# Mutating an antibody Fv against BvgA

The target is the HTH luxR-type domain of the transcription regulator BvgA from Bordetella bronchiseptica.

Target sequence: DSTLISVLSNRELTVLQLLAQGMSNKDIADSMFLSNKTVSTYKTRLLQKLNATSLVELIDLAKRNN

Starting Fv, with the heavy chain (HC) and light chain (LC) each numbered sequentially: VH: EVQLVESGGGLVQPGGSLRLSCAASGFTFRDYFMHWVRQSPGKGLEWVARIYPDDGSTRYADSVKGRFTISADTSKNTAYLQMNSLRAEDTAIYYCSRSLSTDHPSFGYWGQGTLVTVSS VL: DIQMTQSPILLSASVGDRVTITCRASQDIYYLLAWYQQRTNGSPRLLIYSANTLQSGVPSRFSGSRSGTDFTLTISSLQPEDIADYYCQQLGGGRATFGAGTKVEIK

Folding the sequences together gives this model.
């Protein structure tokens, strides 16, 4: 379903993909040259945009939609 | 307006030391990643180090780890690169750069560069 | 380590030509790629970030694209002021690795 991709920016999609691979906030921040605060902000935006209530749900959504 | 001004370059003998400065203005210094990037003749661009001034976290390229130290003084809005045990291959123009924004890590702003020459 | 293979090293083209520069990453870097322009005696200038997002103030003739680990910078109609060196840069894996660069000249 292309709807998931259309609501996320390239950076948001990248963060989601890294979360789906099991990376921690620290690993994502280090990998993307972002602060931990910024990674947390992206996670909040992802939860809001995808109507997810938890990281587990967010990762499940990512895996179902690739 | 964002401005980055490098200084401290010069001629130094192998084994010597230099400290480069990057004076920053026009933005909230502690909130943005700062980088050093060097460019030697014929080799293009090479990332050297970065610092996040808010928490002081750093990362280094393998080629300089243990010899160079990046630091930041938030009271002076200045980033530094302390270069020790200099080698001929460290000869380059050194640029400082700031991330594009707090959300975009690409190198959006660059200084004019300062030349470091390591020669006997 | 993530390696970036940039091609061509030298590109000669005529004014008005469509110009394509390619970078290939040695592993998946998602959209963590930027393109820079550097004119003679100038500092690098960001053109494109997040693989395909045009930086403010950059002419619309510049564009970027991604297909897997292959990234392309396109200049739709080469202008004399586009004579410069061009570099891709990956921002993944905790390192910022630049491609070797492409020199663009007018023949």
């Amino acid at each position: 379903d292309s709807t998931l991709i259309s609501v996320l920016s390239n950076r948001e999609l990248t963060v989601l993909q890294l979360l789906a691979q099991g990376m921690s906030n620290k690993d994502i921040a280090d990998s993307m040259f972002l602060s931990n605060k910024t990674v947390s902000t992206y996670k909040t935006r992802l939860l809001q945009k995808l109507n997810a209530t938890s990281l587990v749900e967010l990762i499940d959504l990512a895996k179902r939609n690739n | 307006e964002v401005q980055l001004v490098e200084s401290g370059g010069g001629l130094v003998q192998p084994g010597g030391s230099l400290r480069l400065s990057c004076a920053a203005s026009g933005f909230t210094f502690r909130d943005y990643f700062m980088h050093w990037v060097r460019q030697s003749p014929g080799k293009g661009l090479e990332w050297v180090a970065r610092i996040y001034p808010d928490d002081g976290s750093t990362r280094y390229a393998d080629s300089v780890k243990g010899r160079f130290t990046i630091s930041a003084d938030t009271s002076k809005n200045t980033a530094y690169l302390q270069m020790n045990s200099l080698r001929a291959e460290d000869t380059a123009i050194y640029y400082c750069s700031r991330s594009l924004s707090t959300d975009h890590p690409s190198f959006g702003y660059w200084g004019q560069g300062t030349l470091v020459t390591v020669s006997s | 380590d993530i390696q970036m293979t940039q091609s061509p090293i030298l590109l000669s083209a005529s004014v008005g030509d469509r110009v394509t520069i390619t970078c290939r990453a040695s592993q998946d870097i998602y959209y963590l790629l930027a393109w820079y322009q550097q004119r003679t005696n100038g500092s690098p200038r960001l053109l494109i970030y997040s693989a395909n997002t045009l930086q403010s103030g950059v002419p619309s003739r510049f564009s970027g694209s991604r297909s897997g680990t292959d990234f392309t910078l396109t200049i739709s109609s080469l202008q004399p002021e586009d004579i410069a060196d061009y570099y891709c840069q990956q921002l993944g894996g905790g390192r910022a690795t630049f491609g070797a660069g492409t020199k663009v000249e007018i023949k």

All structures and binding effects described here are computed predictions, not measurements.

## Step 1: LC G92->V

What happens when glycine 92 in CDR-L3 becomes valine?

LC G92->V is predicted to bind far worse, so the starting design remains the current lead. The glycine only grazes target S31, and the valine variant cannot be placed reliably on the target, leaving no contacts to compare. Valine branches right beside the backbone, a shape that may sit awkwardly in this loop.

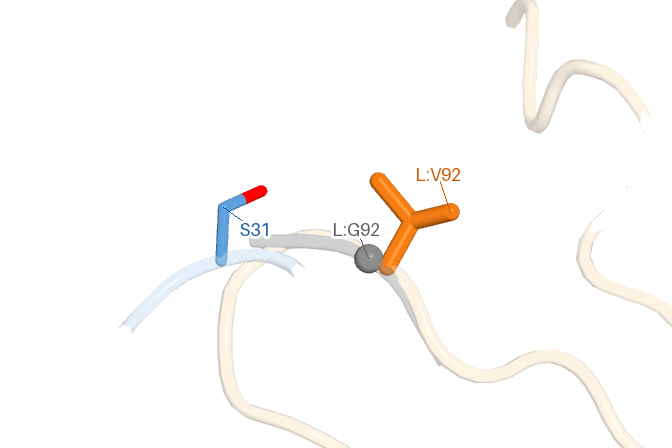
LC G92->V beside target S31, with the old side chain in gray, the new one in orange and the target in blue. Dashes in these pictures mark polar contacts in a single prediction; a bond that most other predictions lack is treated as absent in the text.

## Step 2: HC P105->F

How does phenylalanine fare in place of the CDR-H3 proline?

The calculation strongly disfavors HC P105->F, and it is dropped. The proline rests against target M32 and F33, where a helix gives way to a loop, while the mutant has no trustworthy bound structure. Phenylalanine is also hydrophobic, so the trouble may be its bulk or the loss of proline's restraint on the backbone.

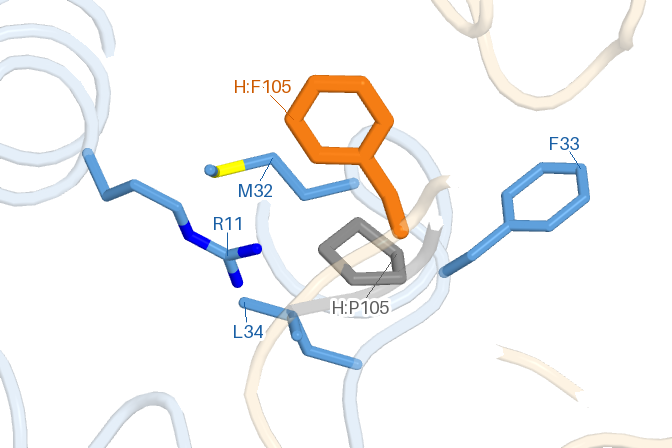
HC P105->F with target R11, M32, F33 and L34.

## Step 3: HC H104->D

What if the neighboring histidine in CDR-H3 becomes aspartate?

HC H104->D is predicted to bind better and becomes the current lead. Histidine lies against target R11 and hydrogen-bonds to it. Aspartate stays in contact and forms a salt bridge, and this pairing of opposite charges probably explains the gain. Elsewhere, HC R50 comes to touch target F33.

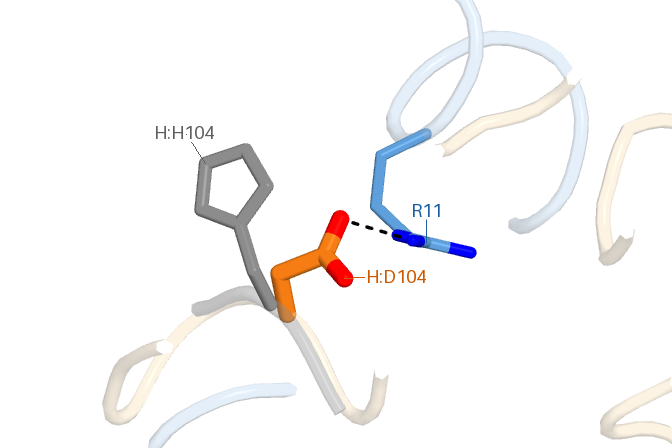
HC H104->D next to target R11.

## Step 4: LC Y31->L and LC S50->L

What comes of placing a leucine in both CDR-L1 and CDR-L2?

Together, LC Y31->L and LC S50->L are predicted to bind much worse, and neither is kept. LC L31 retains the tyrosine's contact with target N10 but loses target L13. LC L50 merely leans on target R11, whereas the serine has a hydrogen bond to it and a backbone hydrogen bond with target N10.

Farther away, HC D103 loses its bonds to target Y42 and R45, and LC Y30 leaves target T14. The Fv may have shifted, though neither leucine can be blamed alone.

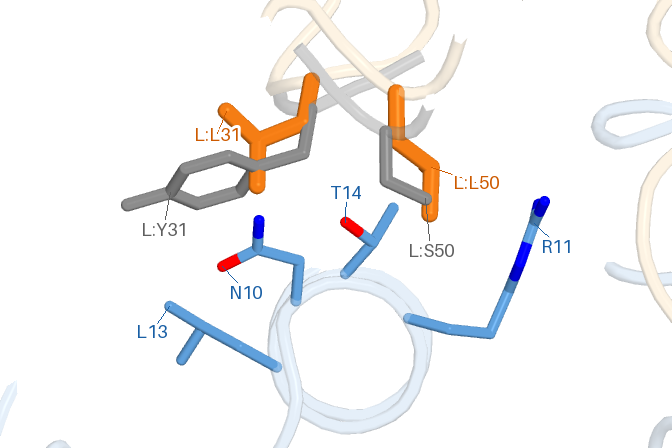
LC Y31->L and LC S50->L with target N10, R11, L13 and T14.

## Step 5: HC Y52->D and HC P105->N

How does the design respond to small polar residues at these CDR-H2 and CDR-H3 positions?

HC Y52->D with HC P105->N is heavily disfavored by the calculation, and the current lead stands. The tyrosine normally touches target S35, and the proline covers target M32 and F33. No dependable complex emerges for the pair. Lost packing is a plausible cause, but each mutation's share is unknown.

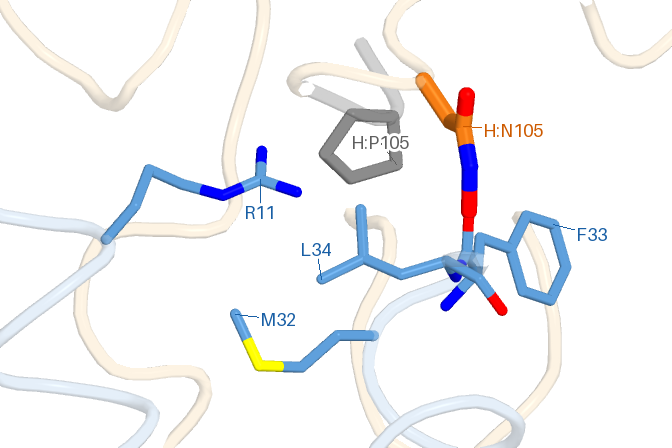
HC P105->N with target R11, M32, F33 and L34.

## Step 6: LC Y30->R

What does arginine do in place of tyrosine 30 in CDR-L1?

Predicted binding is far worse with LC Y30->R, which is discarded. The tyrosine lies along a target helix, touching T14, Q17 and L18 and hydrogen-bonding to Q21. Arginine still touches target T14 and Q17, and bonds to the latter, but misses L18 and Q21. A flexible, charged side chain seems a poor substitute for the flat ring. LC Y31 also loses target L13, and LC G93 loses a hydrogen bond to target S31.

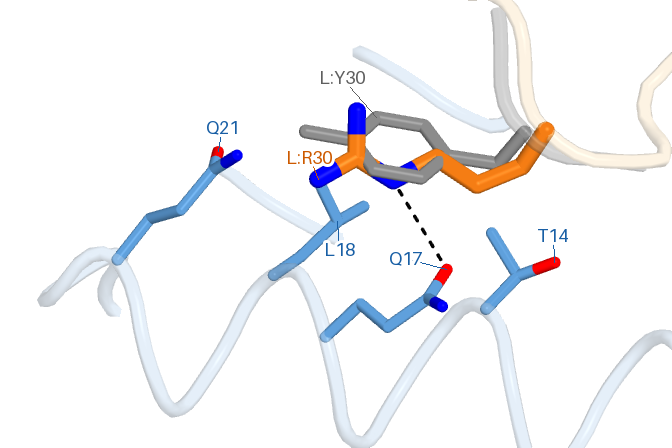
LC Y30->R with target T14, Q17, L18 and Q21.

## Step 7: HC H35->R and HC D103->S

What follows from arginine in CDR-H1 combined with serine in CDR-H3?

HC H35->R plus HC D103->S is predicted to bind far worse and is set aside. In the current lead, HC H35 contacts target F33, while HC D103 has a salt bridge with target R45 and a backbone hydrogen bond with target Y42. The mutant's placement is too uncertain to interpret. A long, charged arginine might fit badly beside target F33, but this step does not isolate it.

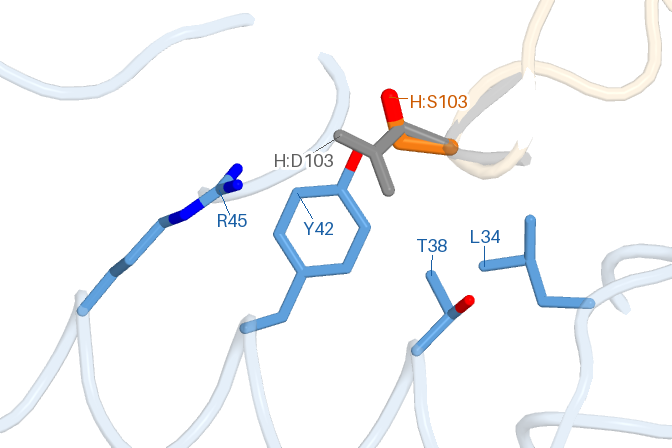
HC D103->S with target L34, T38, Y42 and R45.

## Step 8: HC F33->H

How does histidine compare with phenylalanine in CDR-H1?

HC F33->H is disfavored by the calculation, so phenylalanine stays. Histidine keeps the contacts with target F33 and L34 and even adds a hydrogen bond to the backbone of target F33. That bond may not repay the cost of burying a more polar ring against hydrophobic residues.

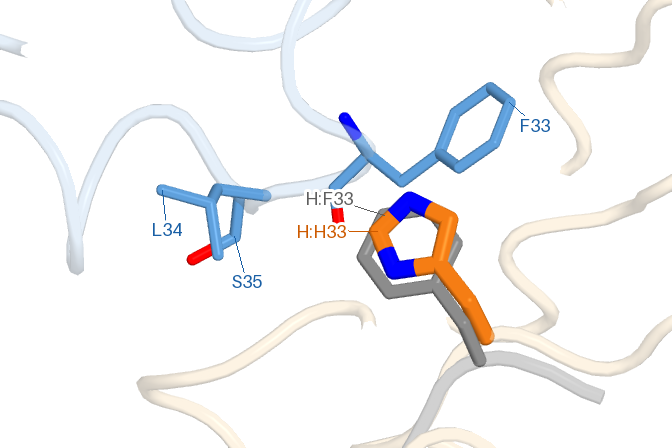
HC F33->H with target F33, L34 and S35.

## Step 9: LC G92->F

What happens when glycine 92 in CDR-L3 becomes phenylalanine?

The calculation favors LC G92->F, which joins HC H104->D in the current lead. Where glycine hardly reaches target S31, the ring settles against both target S31 and L18. HC R59 gains a salt bridge with target D30, while LC G93 gives up a hydrogen bond to target S31.

Covering the hydrophobic leucine is the likely benefit. Since the smaller valine fares so badly here, shape and reach appear to matter more than size.

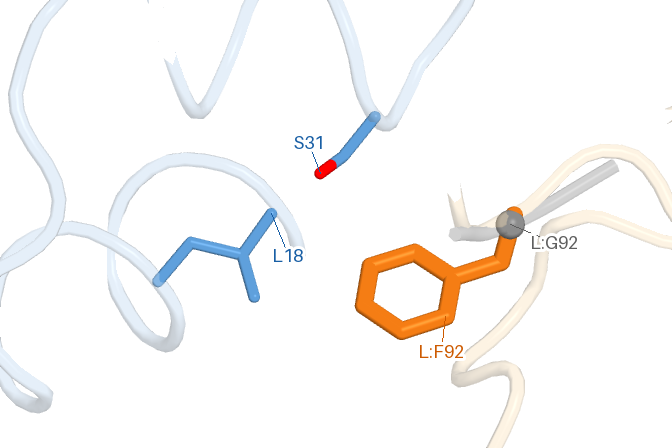
LC G92->F with target L18 and S31.

## Step 10: LC T53->S

What is the effect of trimming a CDR-L2 threonine to serine?

LC T53->S is predicted to bind about as well as the current lead and is not adopted. Neither residue makes a lasting contact with the target, so the deleted methyl group probably contributes little.

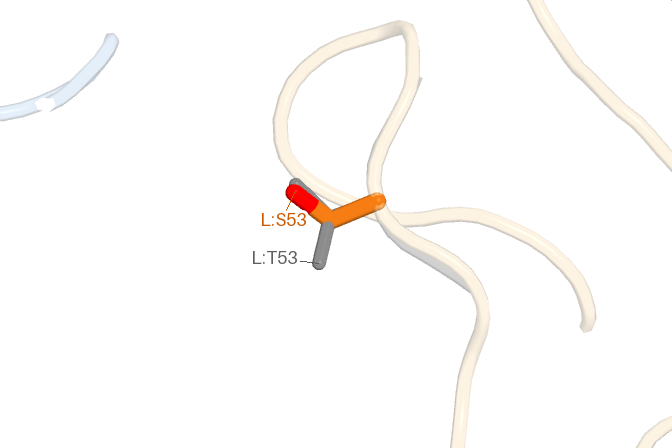
LC T53->S, with no target residue near enough to draw.

## Step 11: HC D103->M and LC N52->D

What if CDR-H3 trades an aspartate for methionine while CDR-L2 gains an aspartate?

With HC D103->M and LC N52->D, the design is predicted to bind better, and both enter the current lead. Methionine gives up the salt bridge to target R45, keeps the backbone hydrogen bond with target Y42, and nestles against the target helix at T38, T41 and Y42. LC D52 hydrogen-bonds to target N10, as the asparagine does. The bridge from HC R59 to target D30 disappears.

The new packing plausibly outweighs the lost charge pairs, although the two mutations' contributions cannot be separated.

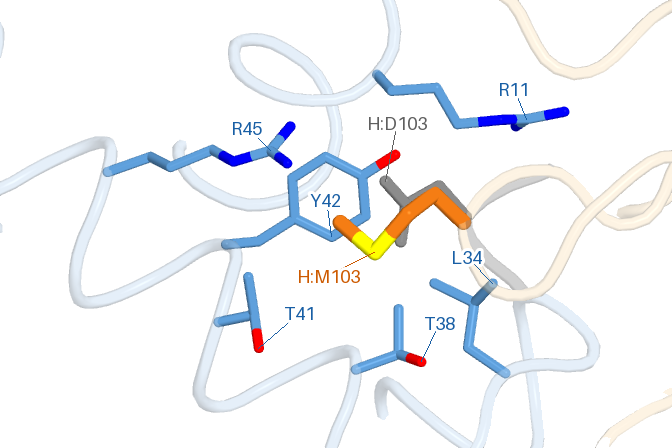
HC D103->M with target residues including T38, T41, Y42 and R45.

## Step 12: HC F107->M

How does methionine fare farther along CDR-H3?

HC F107->M leaves predicted binding essentially unchanged, and the current lead is retained. Neither side chain engages the target consistently. The salt bridge between HC R59 and target D30 returns, with no evident benefit.

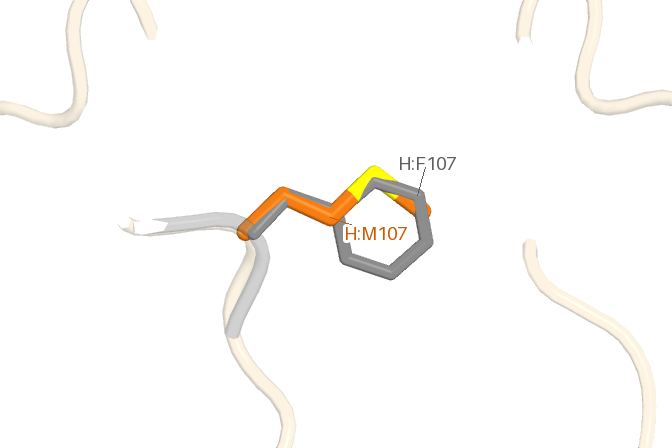
HC F107->M, with no target residue in drawing range.

## Step 13: HC F33->W and LC Y31->I

What results from tryptophan in CDR-H1 together with isoleucine in CDR-L1?

The pair HC F33->W and LC Y31->I is predicted to bind worse and is not kept. Tryptophan touches target F33 and L34 and bonds to the former's backbone, but loses target S35. Isoleucine reaches target N10 but, unlike tyrosine, not target L13.

HC R50 and R59 gain salt bridges to target D30. However, HC P105 parts from target M32, LC L32 from target T14, and LC S50 loses its bond with target N10. These scattered losses may outweigh the gains, and either mutation could be responsible.

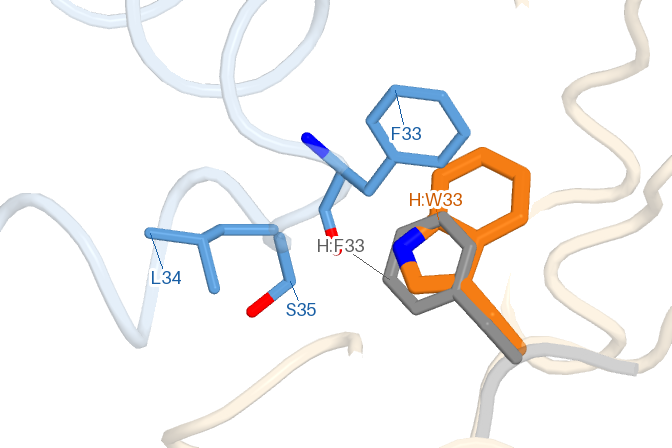
HC F33->W with target F33, L34 and S35.

## Step 14: HC S99->N and LC T53->S

What does an asparagine in CDR-H3 do alongside the CDR-L2 serine tried earlier?

The calculation has no clear preference between the current lead and HC S99->N with LC T53->S, so neither is carried forward. Both swaps preserve polar character, and neither position holds a steady target contact before or after.

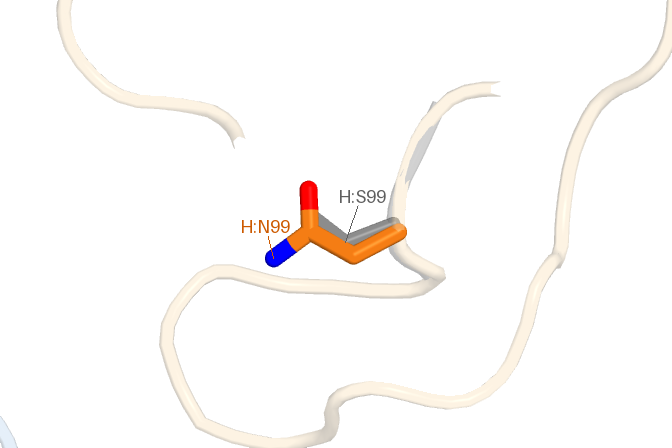
HC S99->N, with no target residue close enough to show.

## Step 15: LC L33->V

What happens when leucine 33 in CDR-L1 is shortened to valine?

Binding is predicted to be much the same with LC L33->V, and the leucine stays. Neither residue has a persistent contact with the target, and the Fv appears to accommodate the smaller hydrophobic side chain.

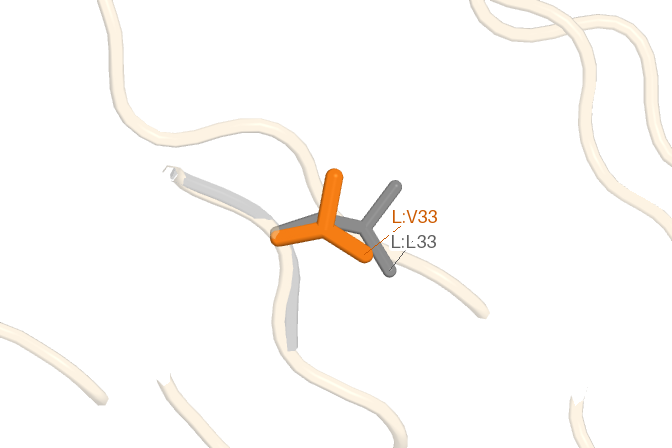
LC L33->V, with no target residue near enough to appear.

## Step 16: HC S99->N

How does the CDR-H3 asparagine behave on its own?

HC S99->N is neither favored nor disfavored by the calculation, leaving the current lead in place. Like serine, asparagine finds no stable partner on the target. This suggests that step 14 combines two neutral mutations, with no hidden gain canceling a loss.

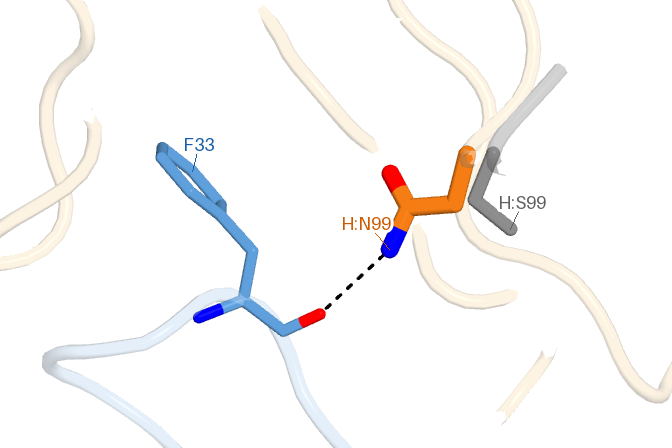
HC S99->N with target F33.

## Step 17: LC G94->Y

What if glycine 94 in CDR-L3 becomes tyrosine?

LC G94->Y is predicted to bind about equally well and is not taken up. Glycine's backbone hydrogen bond with the backbone of target S31 gives way to packing against target D30 and S31. HC R50 and R59 form salt bridges with target D30, but HC P105 loses target M32 and LC Y31 loses target L13. The gains and losses seem to balance.

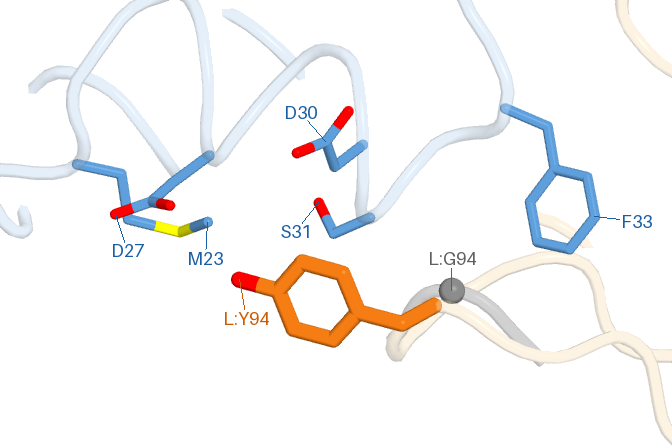
LC G94->Y with target M23, D27, D30, S31 and F33.

## Step 18: HC F33->I and LC S50->P

How do isoleucine in CDR-H1 and proline in CDR-L2 fare together?

The calculation disfavors HC F33->I with LC S50->P, and both are dropped. Isoleucine touches only target L34, losing target F33 and S35. Proline preserves the backbone hydrogen bond with target N10 and adds packing against target N10 and R11.

Elsewhere, HC R50, HC P105 and LC Y49 gain contacts with target D30, L34 and R11 respectively, while LC Y31 loses target L13. Thinner coverage of target F33 may explain the result, but the proline could also contribute.

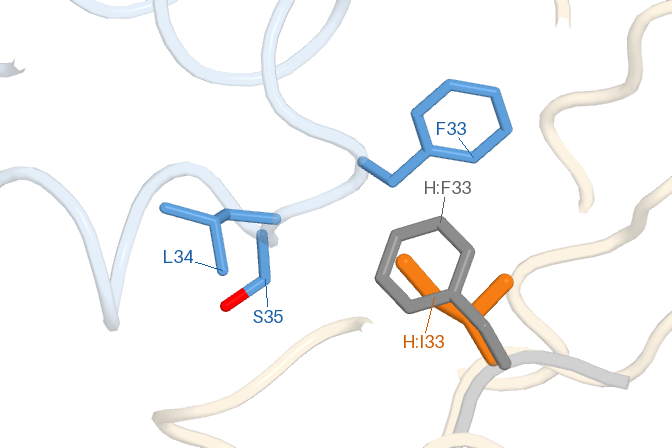
HC F33->I with target F33, L34 and S35.

## The final design: HC D103->M, HC H104->D, LC N52->D and LC G92->F

The best design is the one reached in step 11. It is predicted to bind far better than the start, and its interface is modelled with confidence.

Final sequence: VH: EVQLVESGGGLVQPGGSLRLSCAASGFTFRDYFMHWVRQSPGKGLEWVARIYPDDGSTRYADSVKGRFTISADTSKNTAYLQMNSLRAEDTAIYYCSRSLSTMDPSFGYWGQGTLVTVSS VL: DIQMTQSPILLSASVGDRVTITCRASQDIYYLLAWYQQRTNGSPRLLIYSADTLQSGVPSRFSGSRSGTDFTLTISSLQPEDIADYYCQQLFGGRATFGAGTKVEIK

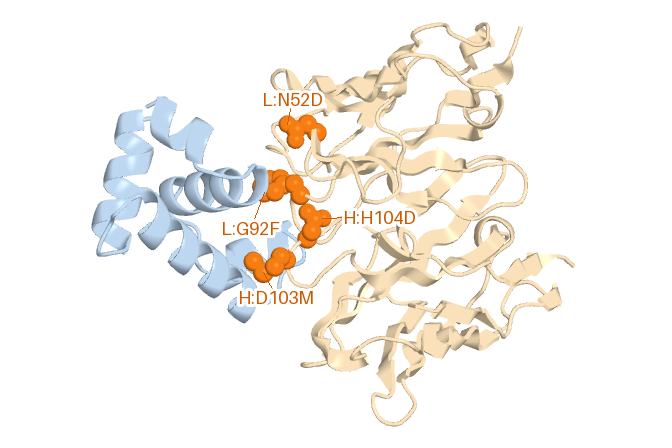
The whole final complex, with the target in pale blue, the binder in pale orange and the side chains that differ from the start as orange spheres.

## What does this target want from a binder?

Around the target stretch from M32 to S35, the predictions favor close-fitting rings: HC F33, H35, Y52 and P105. Target R11 is best met by a negative charge, supplied by HC D104. The target helix bearing T38, T41 and Y42 appears to suit a flexible hydrophobic residue, HC M103, though it is favored only as tested, together with LC D52.

On the light chain, the predictions favor aromatic LC Y30 and Y31 along the target helix from N10 to Q21, with LC F92 spanning target L18 and S31. Small polar LC S50 and D52 hydrogen-bond with target N10, while LC G93 and G94 pair with the backbone of target S31.

The predictions argue against valine at LC 92, arginine at LC 30, phenylalanine at HC 105 and histidine at HC 33. Replacing the rings at HC 33, 35 and 52 or LC 31 is also disfavored within paired mutations, where the blame is less certain. Conservative changes away from the interface make little predicted difference, and extra hydrogen bonds or salt bridges are no guarantee of a gain, especially when existing packing is lost.